A lone aspartate, set in a loop, is the only acidic residue in a site otherwise rich in lysines, arginines, glycines and aromatic rings. The site belongs to an SRPBCC domain-containing protein from Bacteroidota, of which the sequence below may be a single domain. The binder is an antibody Fv.

Target: MKTRTLRQTASFTATPKEVYDLLMDSRKHGKLVGGKVTMSRKAGGKFNVFDGYCHGYNIQLVEGKKIVQAWHFAEDGWPEDHFSTCTFTFQKSATGTRLTFVQQGIPDHLVESLKGGWKQYYWEPMKLQLSRK

Starting design: VH: EVQLVESGGGLVQPGGSLRLSCAASGFIFNRGATHWVRQAPGKGLEWVAYIQAAHNYKSYADSVKGRFTISADTSKNTAYLQMNSLRAEDTAVYYCARRRQVDYFSNDDSSLDGLEYWGQGTLVTVSS VL: DIQMTQSPSSLSASVGDRVTITCRASQSIDDDLAWYQQKPGKAPKLLIYSASNLASGVPSRFSGSRSGTDFTLTISSLQPEDFATYYCQQYYTSPYTFGQGTKVEIK

Modelled complex:
């Protein structure tokens, strides 16, 4: 199966820890995406997002700095035993946080859909929600 | 104002088909999932299915798998439950329900947990 | 599937009584449990979410608690409007199963 890598960046006016916690806290993450989220805060721990549309597990967690997770999307043509690797890197900036996001192993036909999905459900709502406080 | 309205219930013979609708208003329909919950006369609540319309993600109770199909039309803010191969045990009031929806522009800290909004239900009777 | 076992299936109580209803999950569901109240001919009403949080507009005489996989709904002083059937539901993973219900009747 052919796969591709997606790379995106985003900036937020919140601290790296606040951005990290938004993604790693089940309630905050659920509020962000508008669906049920169950998120372990432990390496090897499992997670579900969007009422089970996405699931996976944590590979590496460095609080406030880095999240590495295996992500499966319930889309046509995504094999049940295949996981992409999502890396979130948070760097302190003069005005808050710069996020670098890399997703490796995306089935080739889904790259544009996931690129749009990350912007629509994550980066844009995160920028708005975090800037309000 | 938030509202859920079921329709499409009625009397049908065993083996027959029926399509239920759940019209939603006051929601961003693509945020969260719409659930179907049924209640047989004199019995308890039974979760039936849901659809998360944004990703067309669906799940079903074992009792209805292969017979019921949930779908959505986001342009009409409506979820559907297509019920095929109906059996007497499918006789019930069918409710649609949704979690509280929090707009990401809102300062509302309310949980998105639990089914806060319910329709009034539509009766399906399967009788020979 | 996660089974939710409610007890008792029914109870009789007087106005002013303290009422306790329990719900046991067949496996861990964290705090992903809701309690609903239902009166005859009406849709269910959410009372408690996340095991212990009161839903909007629910009187403070209702409370929820968790001990492991055991969940408890308590009505501290039963009122006439509280005679109803109560259901727990887990929403940890689909299928999002309900308990079988507890009917609270006037003594």

Binder residues carry H: for the heavy chain or L: for the light chain and are numbered sequentially along each; target residues have no prefix. Every structure, and every gain, loss or tie in binding, is a computational estimate rather than a measurement. The starting design has no reliably modelled position on the target.

## Trial 1: Isoleucine in CDR-H3

H:S106I leaves the predicted hold on the target looser than that of the starting design. A small polar side chain becomes branched and hydrophobic, but neither version docks reliably, so contacts cannot explain the loss.

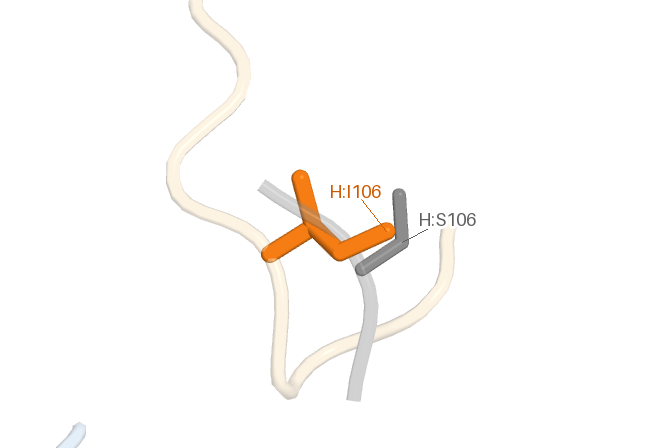
H:S106I, with the old binder laid onto the new pose, the old side chain gray and the new one orange; target residues, blue in these close-ups, are too distant to appear. In every panel, a dashed line is a polar contact in that particular model; some don't hold up in repeat predictions, and the text doesn't count them.

## Trial 2: An amide and an acid

H:Q52N + H:S106D lowers predicted affinity. The pair shortens an amide in CDR-H2 and adds negative charge to CDR-H3. An acid might seem suited to this basic site, yet the binding position stays uncertain and neither mutation can be judged alone.

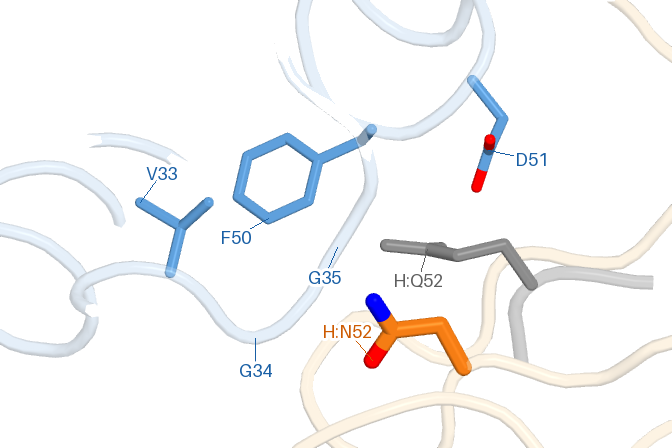
H:Q52N with target Val33, Gly34, Gly35, Phe50 and Asp51.

## Trial 3: Charge without a change of size

With H:N107D, computed binding comes out about equal to that of the start. This CDR-H3 mutation adds charge while nearly preserving shape. No dependable pose emerges, and the mutation is not kept.

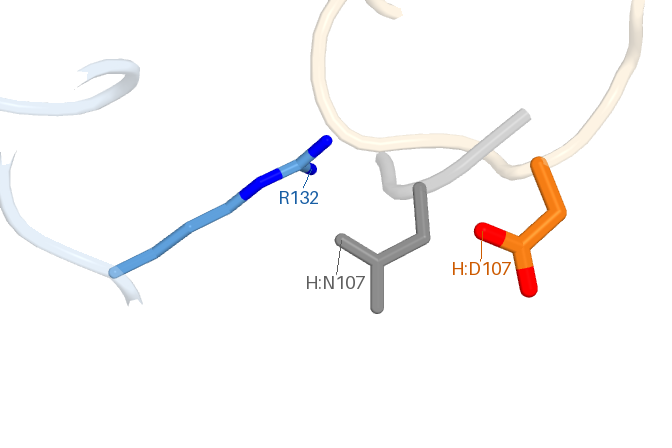
H:N107D with target Arg132.

## Trial 4: Aliphatic side chains in CDR-H2

The interaction between the target and the H:Y50L + H:Q52M + H:Y57V + H:S106G variant is predicted to suffer. CDR-H2 loses two aromatic rings and an amide, while glycine allows CDR-H3 more flexibility. With the placement still unresolved, the cause is unknown.

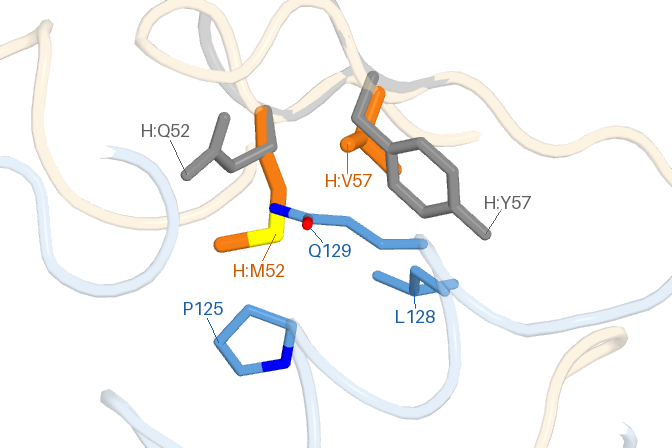
H:Y57V and H:Q52M with target Pro125, Leu128 and Gln129, the old binder overlaid on the new pose.

## Trial 5: Serine and histidine

For H:R31S + H:N107H, predicted binding is down. CDR-H1 gives up a positive charge and CDR-H3 gains an imidazole ring. Again, there are no trustworthy contacts to compare.

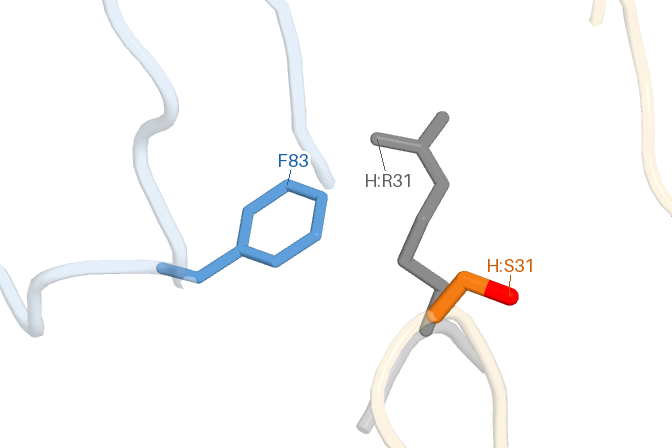
H:R31S with target Phe83, the old binder overlaid on the new pose.

## Trial 6: Arginines and hydroxyls

H:N30R + H:V102T + H:F105Y + H:S106R loosens the modelled grip. CDR-H1 and CDR-H3 each gain an arginine, and two hydrophobic side chains acquire hydroxyls. Positive charge may be unwelcome at a basic site, but without a settled pose this is conjecture. The start remains the best design so far.

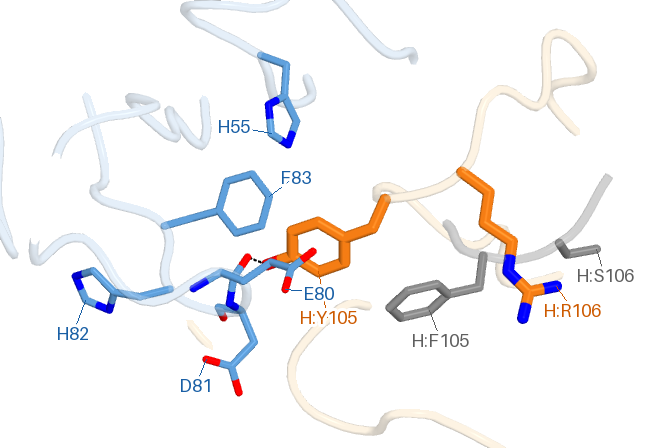
H:F105Y and H:S106R with target His55, Glu80, Asp81, His82 and Phe83, the old binder overlaid on the new pose.

## Trial 7: Exchanging rings in CDR-H2

H:H55F raises predicted affinity. With histidine, the binder has no clear placement; with phenylalanine it does, and H:Phe55 lies against target Phe50, Tyr53 and Tyr121. A nonpolar ring is cheaper to remove from water than an imidazole, which probably suits this aromatic cluster. The mutation is carried forward.

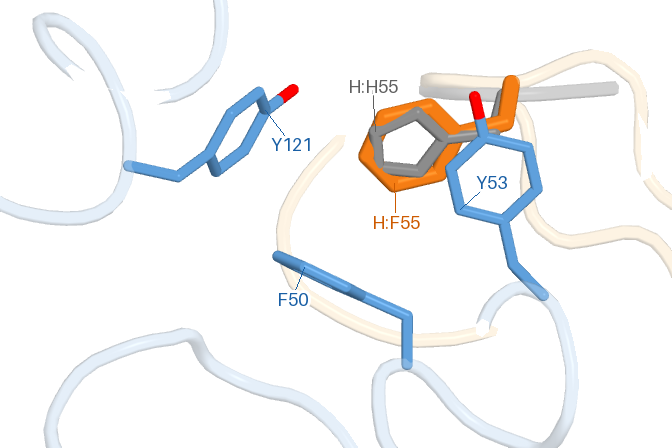
H:H55F with target Phe50, Tyr53 and Tyr121.

## Trial 8: A branched side chain in CDR-H3

With H:S111I, computed binding comes out weaker than for the best design so far. H:Ser111 makes no consistent target contact at this stage, yet replacing it makes the whole pose uncertain. Lost contacts cannot account for this; the bulkier residue may disturb the loop's shape. Serine stays.

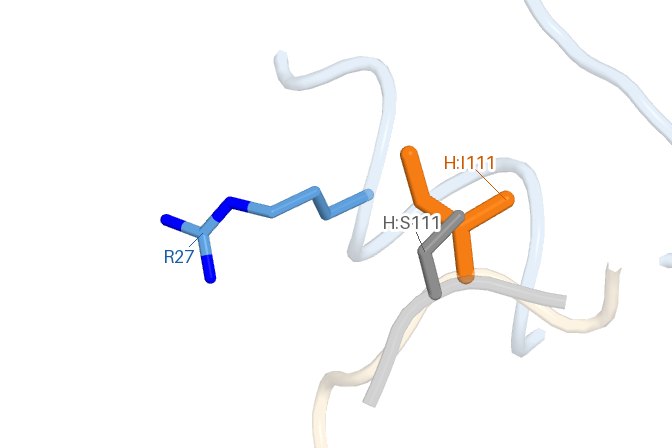
H:S111I with target Arg27.

## Trial 9: Aspartate in CDR-L3

The interaction between the target and the L:Y91D variant is predicted to benefit. L:Tyr91 simply rests against target Lys36, whereas L:Asp91 forms a salt bridge and a backbone hydrogen bond with it. H:Asp113 also gains a salt bridge to Lys36. The positively charged H:Arg99 now lies near that lysine, but the acids apparently outweigh the repulsion. The mutation is kept.

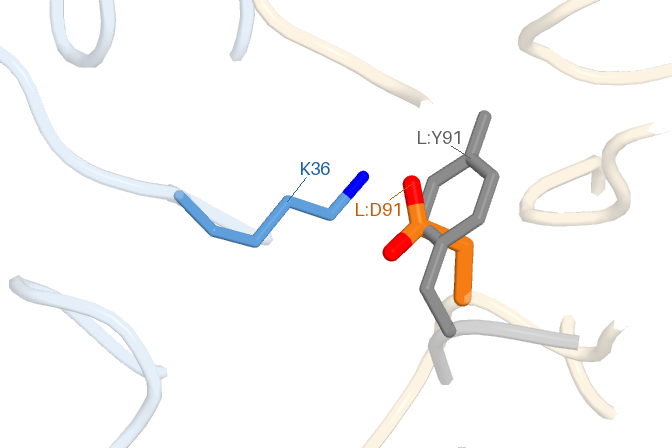
L:Y91D with target Lys36.

## Trial 10: Neighbors in CDR-H3

For H:F105L + H:S106Q, predicted binding is sharply up, and both mutations are carried forward. H:Leu105 touches target Leu128 as the phenylalanine did, though a backbone hydrogen bond to Arg132 disappears. H:Gln106 retains the serine's backbone hydrogen bond to Lys31.

The new contacts arise farther along the loop: H:Asp108 forms a salt bridge with Lys31, H:Ser110 hydrogen-bonds to it, and H:Leu112 meets Lys36. The loop may be seated better as a whole, but neither mutation can take the credit alone.

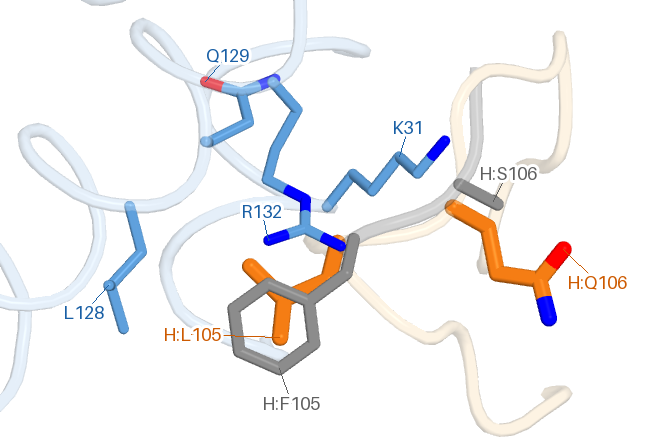
H:F105L + H:S106Q with target Lys31, Leu128, Gln129 and Arg132.

## Trial 11: Mutations in both chains

H:A53S + H:Q106S + H:E116Y + L:D91Y leaves the predicted hold far looser, and the set is discarded. Heavy-chain positions 53 and 116 have no lasting target contact before or after. H:Ser106 keeps the backbone bond to Lys31 and adds one to Arg132, but H:Asp108 and H:Ser110 lose their side-chain links to Lys31.

L:Tyr91 still touches and hydrogen-bonds to Lys36, but cannot form a salt bridge. Given trial 9, that probably explains part of the decline.

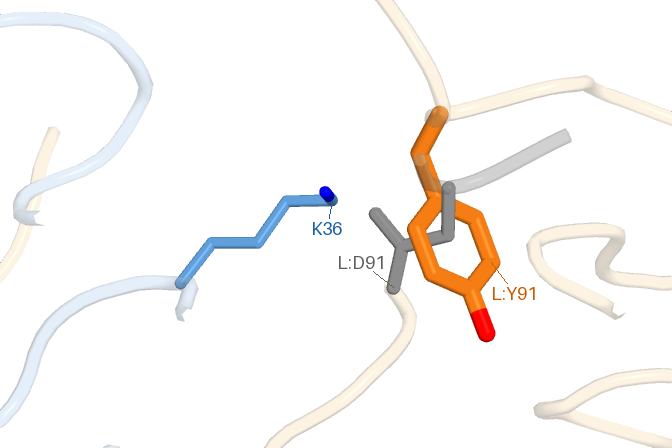
L:D91Y with target Lys36.

## Trial 12: Around target Phe50 and Asp51

H:A33S + H:Y50F + H:Q52I + H:Q106S raises predicted affinity, and all four mutations are kept. In CDR-H1, H:Ala33 only grazes Asp51, whereas serine hydrogen-bonds to it. In CDR-H2, H:Phe50 loses the tyrosine's hydrogen bond to the Asp51 backbone but stays against that residue. H:Ile52 turns glutamine's glancing contact with target Phe50 into hydrophobic packing. Better matching of polar and nonpolar partners plausibly helps, though no mutation is isolated.

H:Ser106 preserves the backbone bond to Lys31, so glutamine appears dispensable. Nearby, H:Tyr104 and H:Leu105 gain contact with Gln129, while the H:Asp108 salt bridge and H:Ser110 hydrogen bond to Lys31 are lost.

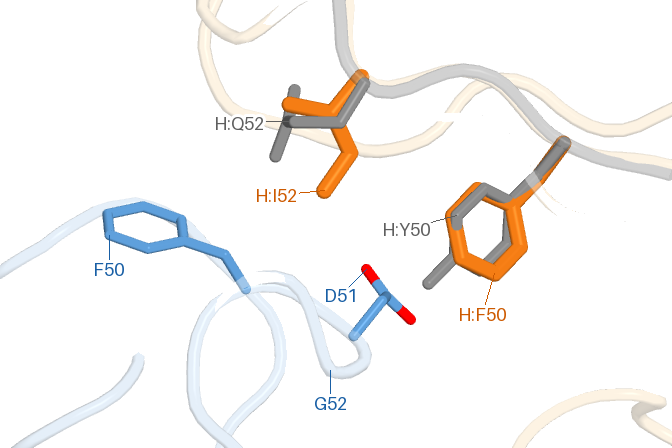
H:Y50F + H:Q52I with target Phe50, Asp51 and Gly52.

## Trial 13: Glycine and tyrosine

With H:L105G + L:D91Y, computed binding comes out far weaker. H:Leu105 lies against Leu128, Gln129 and Arg132, with a backbone hydrogen bond to the arginine; glycine, lacking a side chain, merely brushes Leu128 and Gln129. L:Tyr91 gives up the salt bridge and backbone bond to Lys36, and H:Ser33 loses its bond to Asp51. Both mutations probably contribute, in unknown shares, and neither is kept.

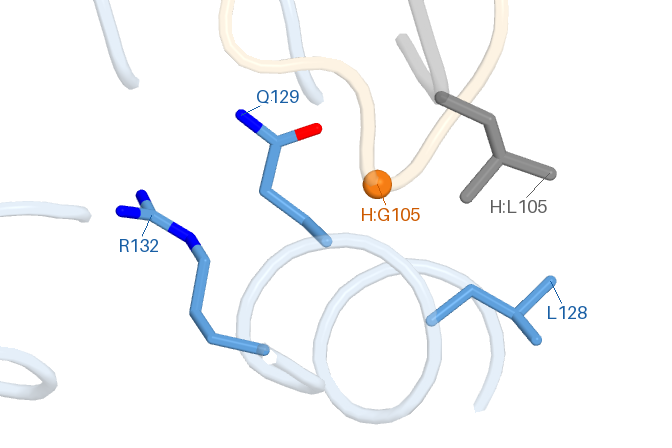
H:L105G with target Leu128, Gln129 and Arg132.

## Trial 14: Replacing two tyrosines

The interaction between the target and the H:Y57L + L:Y96K variant is predicted to suffer greatly. In CDR-H2, H:Tyr57 hydrogen-bonds to the Gly52 backbone and covers Gly52, Tyr53 and Ala74. Leucine cannot make that bond and contacts Phe50 and Tyr53 instead, while H:Phe55 loses Tyr53.

In CDR-L3, L:Tyr96 hydrogen-bonds to Asp51. Lysine might seem a natural partner for the acid, but it bonds to the backbone and forms no salt bridge. The tyrosines seem to fit better, although their effects cannot be separated, and both stay.

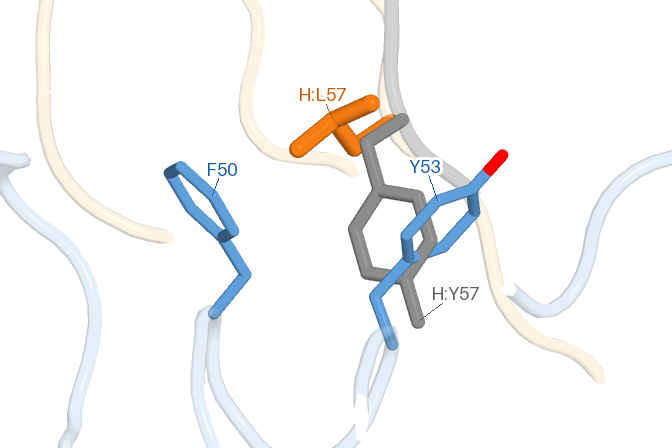
H:Y57L with target Phe50 and Tyr53, the old binder overlaid on the new pose.

## What the target wants

The best design overall comes from trial 12 and carries H:A33S + H:Y50F + H:Q52I + H:H55F + H:F105L + L:Y91D. Its interface is modelled with confidence, and its predicted binding is far stronger than that of the start.

Final design: VH: EVQLVESGGGLVQPGGSLRLSCAASGFIFNRGSTHWVRQAPGKGLEWVAFIIAAFNYKSYADSVKGRFTISADTSKNTAYLQMNSLRAEDTAVYYCARRRQVDYLSNDDSSLDGLEYWGQGTLVTVSS VL: DIQMTQSPSSLSASVGDRVTITCRASQSIDDDLAWYQQKPGKAPKLLIYSASNLASGVPSRFSGSRSGTDFTLTISSLQPEDFATYYCQQDYTSPYTFGQGTKVEIK

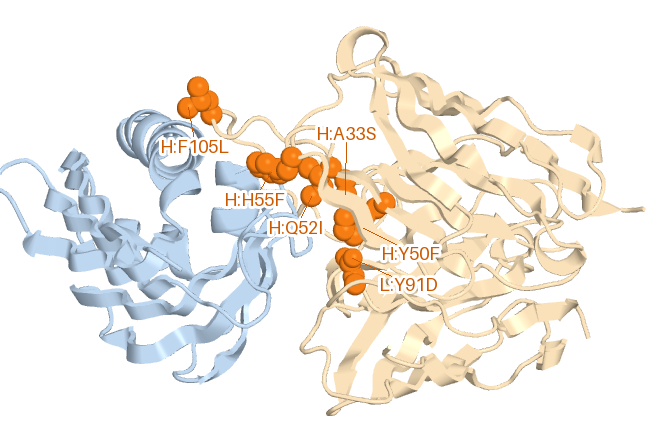
The final complex, with the target pale blue, the binder pale orange and side chains that differ from the start as orange spheres.

The predictions most clearly favor two features, each tested alone: a nonpolar ring at H:55 against target Phe50, Tyr53 and Tyr121, and an acid at L:91 facing Lys36. L:Asp32 and H:Asp113 also pair with that lysine, while H:Asp109 pairs with Arg27 and Lys31.

With less direct evidence, they favor hydrophobic side chains at H:52, beside target Phe50, and at H:105, beside Leu128, where neighboring H:Tyr104 extends the helical contact. Target Asp51 is met by hydroxyls from H:Ser33 and L:Tyr96 and by the charge of H:Arg99, with H:Tyr57 bonding to the adjacent backbone.

The predictions argue against isoleucine at H:111, tyrosine at L:91 and, from combined mutations only, stripping the side chain from H:105 or replacing the tyrosines at H:57 and L:96.